Fitting a nanobody to a mixed polar and nonpolar site

The site on this phenylacetic acid degradation protein from Rhodobacterales posed a problem of mixed chemistry. Alanine and phenylalanine offered nonpolar surface, but they lay among glutamines, a glutamate and an arginine, whose polar groups are costly to bury without partners. All structures and binding changes described here were computed, and none was observed experimentally.

Target sequence: MPTPISTAKRAQIEQSFAAQTMMTTMQAQINELAQGHCVLQCPIVESLRQQHGFGHAALTFALGDVAAGYACLSMIEDGMEVLTAEMKINLLSPCTGGPLRAVGKVVKAGRRLMITQAEVFAHQDGKEVLIALLQGTMVPVPGD

Starting nanobody: EVQLVESGGGLVQAGGSLRLSCVASGISISGAYMAWYRQPPGNERDWVATIGPYGSTYADSVKGRFTVSRDNAKNTLYLQMNSLEPEDTATYYCWDIKRLIWGQGTLVTVSS

Numbering runs sequentially along each chain, without an antibody scheme. In the starting design, our first reference, the binder's framework residues Y37, R45 and W47 met the target's helical T7 and R10. Y33 in CDR1 lay against target F17 and A18. CDR2 reached from target E14 to the loop and strand bearing Q27, Q29 and N31, while CDR3 covered target E14 and Q15. Every substitution below was in the binder.

With Y54→Q + G55→R in CDR2, predicted binding was far weaker. Y54 had rested on target Q27, and the G55 backbone had hydrogen-bonded to target Q29. The variant had no reliable pose, so neither the lost ring nor the added charge could be singled out.

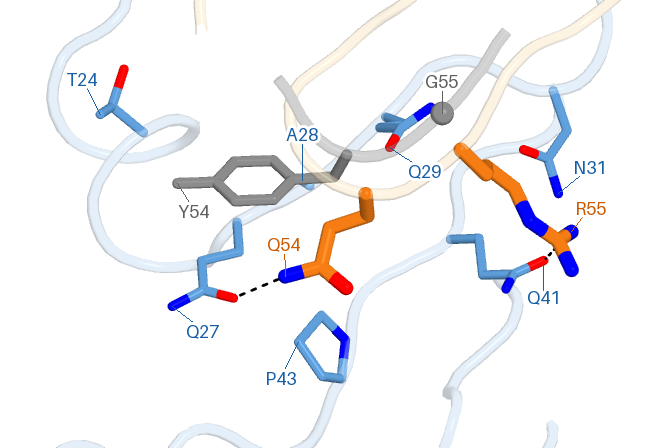
Y54→Q + G55→R near target Q27 and Q29, with old side chains gray, new ones orange and target residues blue. These views use one predicted model apiece and draw its polar contacts as dashes; the description keeps to bonds found in a majority of the models.

Against the reference, Y33→H + G55→L lowered predicted affinity. H33 still touched target F17 and A18, while L55 kept the backbone bond and added packing against target Q29 and Q41. These contacts did not explain the decline.

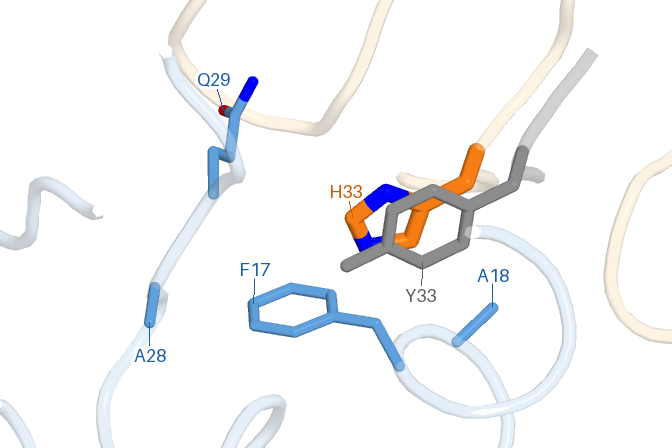
Y33→H beside target F17 and A18.

What Y54→I + L100→Q produced was tighter predicted binding, and this variant became the reference. I54 kept the contact with target Q27 and also reached P43, a natural partner for an aliphatic side chain. In CDR3, leucine had only leaned on target Q15, whereas Q100 also hydrogen-bonded to it, amide to amide. Binder Y33 and Y37 gained hydrogen bonds to the target's A28 backbone and E14, respectively. Either substitution could have contributed.

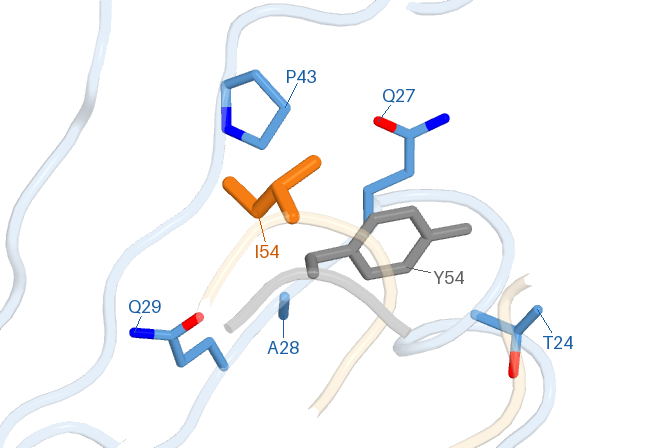
Y54→I beside target Q27 and P43.

Introduced together, G55→A + I97→Y severely compromised predicted affinity. No dependable pose remained. I97 in CDR3 had fitted against target E14, Q15 and A18, where a tyrosine may have been too bulky, although the alanine's effect was not separable.

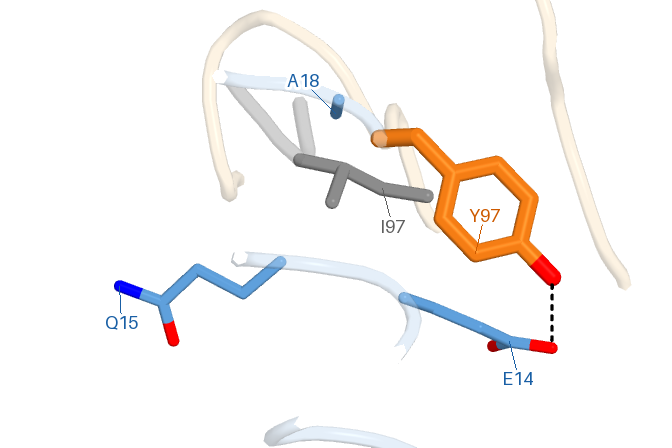
I97→Y beside target E14, Q15 and A18.

The G55→Q + W95→Y variant was predicted to bind about as well as the reference, which was retained. Q55 traded the backbone bond for packing on target Q29, and the smaller Y95 in CDR3 lost tryptophan's contact with target A11. Binder K98 gained a backbone bond to target Q15 as binder Y37 and Q100 lost their hydrogen bonds. Position 55 could evidently accommodate a side chain.

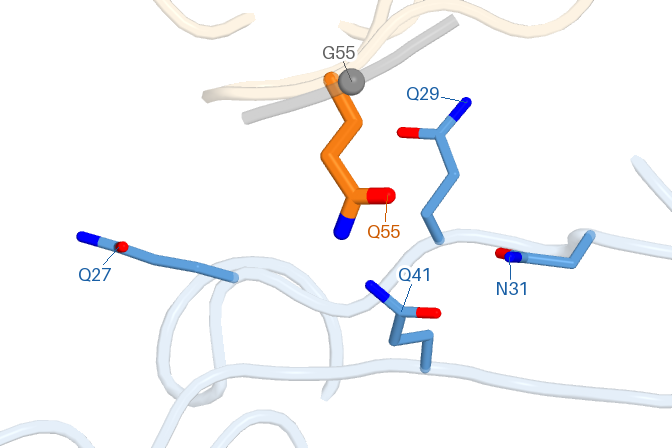
G55→Q near target Q29.

With I54→Y + K98→M, modelled binding fell sharply. The binder shifted pose: Y54 lay on target V45 and E46, and residue 98 in CDR3 left target A18 for Q29, Q41, C42 and P99. Since tyrosine had suited the original pose, I suspected the methionine of favoring another patch.

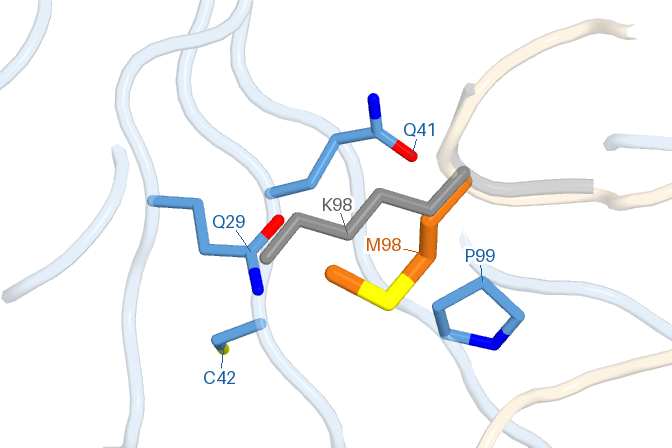
K98→M near target Q41, C42 and P99, with the old binder laid onto the new pose.

Relative to the reference, Y33→F + P53→D greatly reduced predicted affinity. The pose became uncertain. Phenylalanine lacked the hydroxyl that had bonded to the target backbone at M23 and A28, and aspartate put a charge where CDR2's proline had packed on target Q27. Either could have been costly.

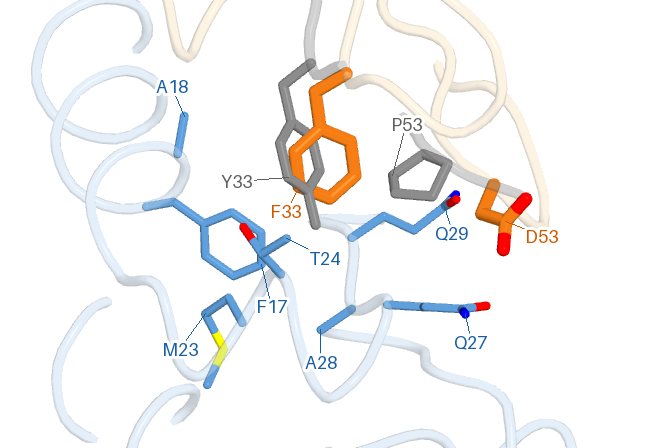
Y33→F + P53→D near target M23, Q27 and A28.

What I54→T + I97→S gave was much weaker computed binding. No convincing pose emerged. Both isoleucines became smaller and polar, presumably sacrificing packing on target Q27 and P43 at one end and E14, Q15 and A18 at the other.

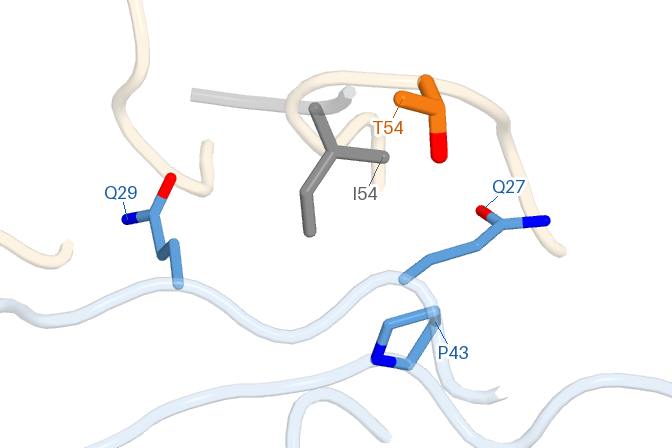
I54→T beside target Q27 and P43.

Introducing S56→T + K98→Q improved predicted affinity, and both were carried forward in a new reference. T56 in CDR2 only grazed target Q29, as serine had, and Q98 lay on target A18, as lysine had. Removing a charge beside a nonpolar residue may have helped, but the contacts did not account for the gain.

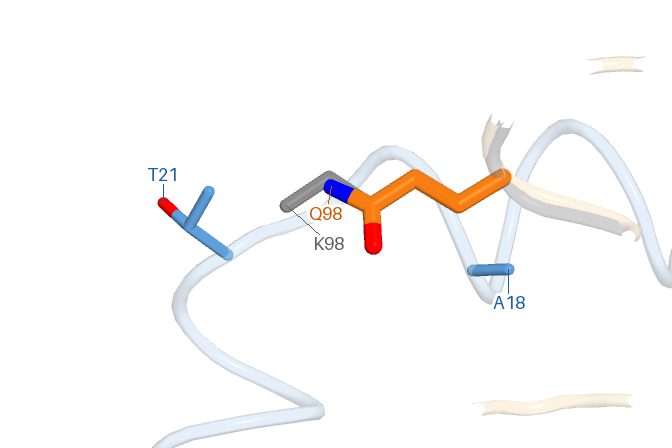
K98→Q beside target A18 and T21.

The Y33→L + G55→S variant was predicted to associate far less readily. L33 kept target F17 but lost A18, including none of tyrosine's bonding to the A28 backbone. S55 hydrogen-bonded to target Q29, yet binder T57 lost its bond to the target's I30 backbone. The new bonding apparently could not replace the old.

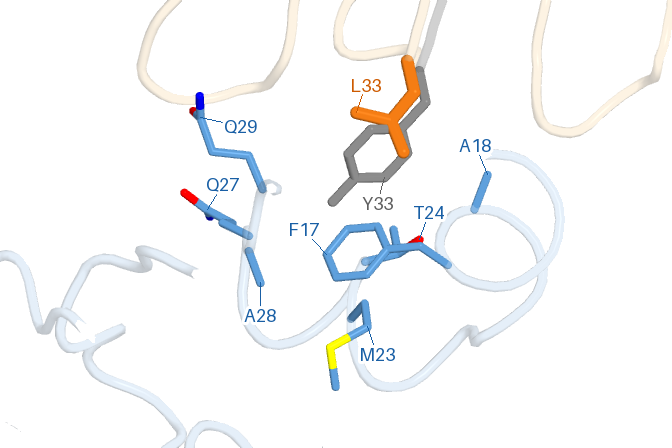
Y33→L near target F17, A18 and A28.

With G52→N + Q98→K, the binder was expected to bind much less avidly. K98 still touched target A18, and N52 only brushed target A28 and Q29, but binder Y33 and T57 lost their bonds to the target backbone. As earlier references had carried lysine, I suspected that a side chain at 52 disturbed CDR2.

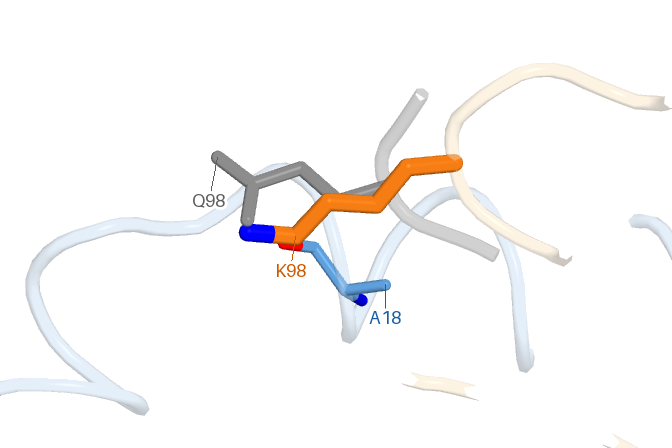
Q98→K beside target A18.

Compared with the reference, G52→P + T57→Y cut predicted affinity drastically. No pose could be trusted. G52 had made no steady contact, but proline would restrict its backbone, and tyrosine probably could not reproduce T57's short-range bonds to target Q29 and the I30 backbone.

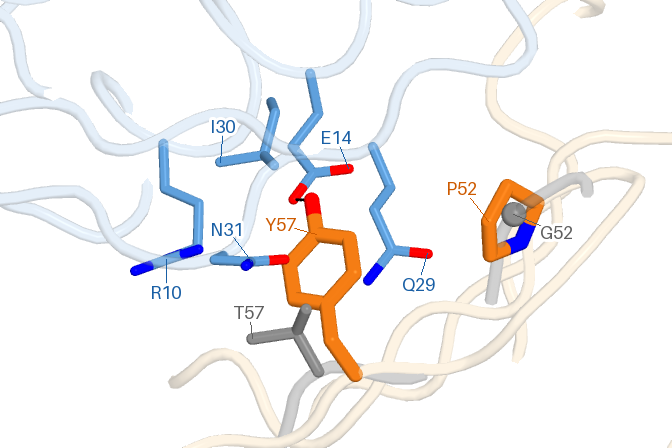
G52→P + T57→Y near target Q29, I30 and N31.

What I51→V + T56→E in CDR2 yielded was far weaker predicted binding. Residue 51 stayed off the target and residue 56 still only skimmed target Q29. However, binder Y33 moved from target A18 and A28 to Q29 and I30, and binder T57 lost its bond to I30, suggesting an indirect effect on how the loops sat.

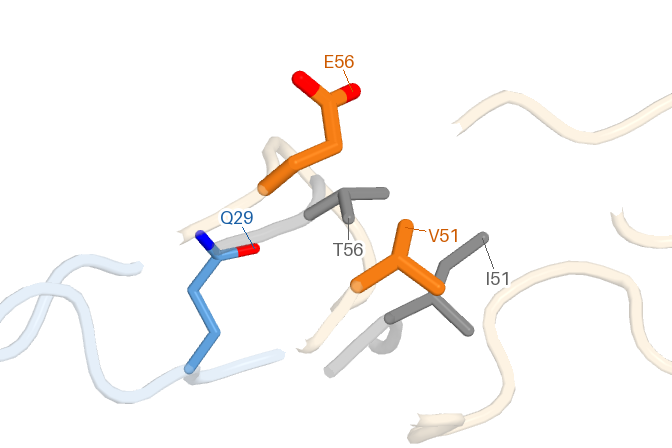
I51→V + T56→E near target Q29.

Introduced as a pair, I54→E + Q98→L badly compromised computed affinity. In an altered pose, E54 left target Q27 and P43 to form a salt bridge with target R49, while L98 left target A18 for Q41 and P99. Methionine at 98 had found that same patch, hinting that hydrophobic side chains there encouraged a competing arrangement.

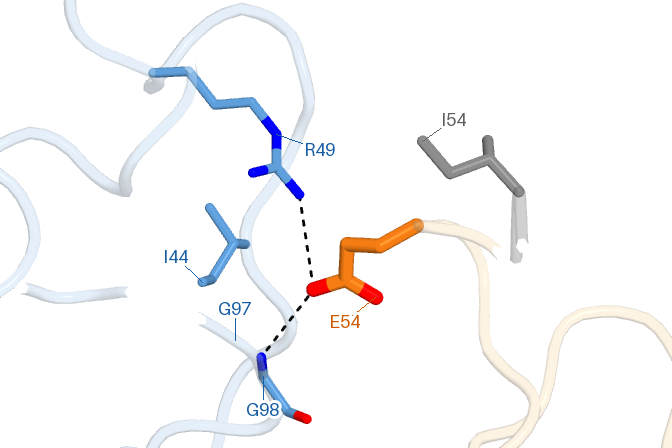
I54→E near target R49 and G98, with the old binder laid onto the new pose.

The I54→L + Q100→P variant was predicted to associate much less readily. Its placement was unresolved. Leucine preserved the nonpolar character facing target P43, though not the shape, whereas proline removed the amide that bonded to target Q15 and may have distorted CDR3.

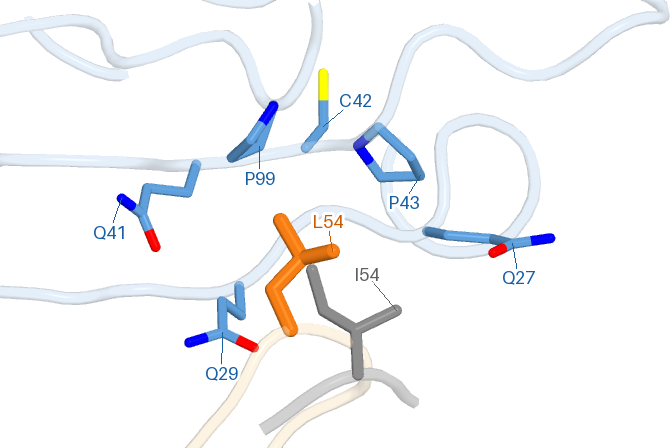
I54→L near target Q27 and P43.

With T57→D + Q100→P, predicted binding was again far poorer. No credible pose appeared. Proline recurred, so this did not isolate the aspartate, which replaced the hydroxyl and methyl lying against target Q29, I30 and N31 with a charge.

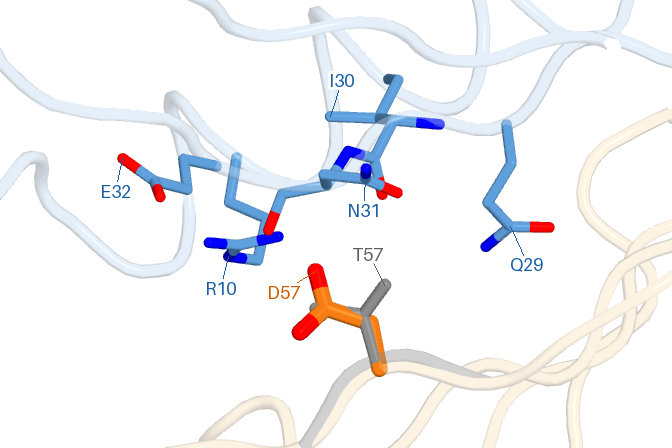
T57→D near target Q29, I30 and N31, with the variant laid onto the earlier design's pose.

Taking the reference as baseline, Y33→F + Q98→Y lowered modelled affinity steeply. The pose was ill-defined. Phenylalanine again could not bond to the target's A28 backbone, and a ring at 98 may have crowded target A18.

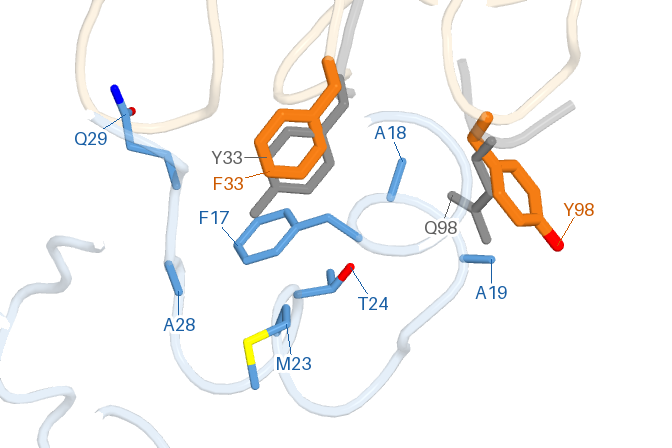
Y33→F + Q98→Y near target F17, A18 and A28.

What Y33→S + I54→V produced was greatly weakened predicted binding. The binder found no well-defined position. Serine retained a hydroxyl but probably lacked the reach to span target F17, A18 and A28, and valine offered less surface to target Q27 and P43.

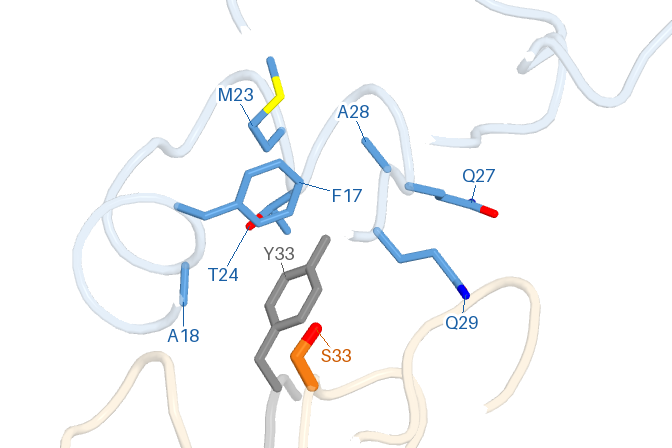
Y33→S near target F17, A18 and A28.

The best design overall carried Y54→I + S56→T + K98→Q + Q100 in place of leucine. It had a confidently modelled interface and was predicted to bind far better than the starting nanobody.

Final sequence: EVQLVESGGGLVQAGGSLRLSCVASGISISGAYMAWYRQPPGNERDWVATIGPIGTTYADSVKGRFTVSRDNAKNTLYLQMNSLEPEDTATYYCWDIQRQIWGQGTLVTVSS

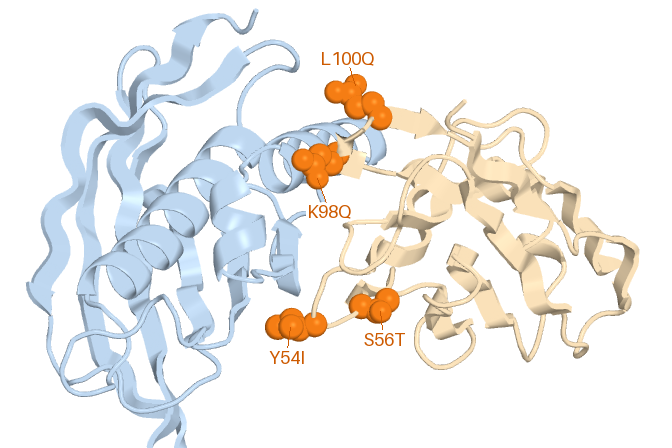
The final complex, with the target pale blue, the binder pale orange and side chains differing from the start as orange spheres.

Because substitutions came in pairs, preferences at single positions remained inferences. The predictions favored a binder with tyrosine at 33, its ring on target F17 and A18 and its hydroxyl at the A28 backbone, and threonine at 57, bonding to target Q29 and I30. They favored isoleucine at 54 against target Q27 and P43, and at 97 against target E14, Q15 and A18. Neutral amides suited 98 and 100, beside target A18 and Q15. Binder Y37, W47, T50 and W95 completed the interface along the target helix from T7 to E14.

The predictions disfavored variants that replaced binder Y33 or G52, added charge to CDR2, or put a large hydrophobic residue at 98 or proline at 100. Above all, they favored preserving the hydrogen bonds to the target's A28 and I30 backbone over collecting new contacts nearby.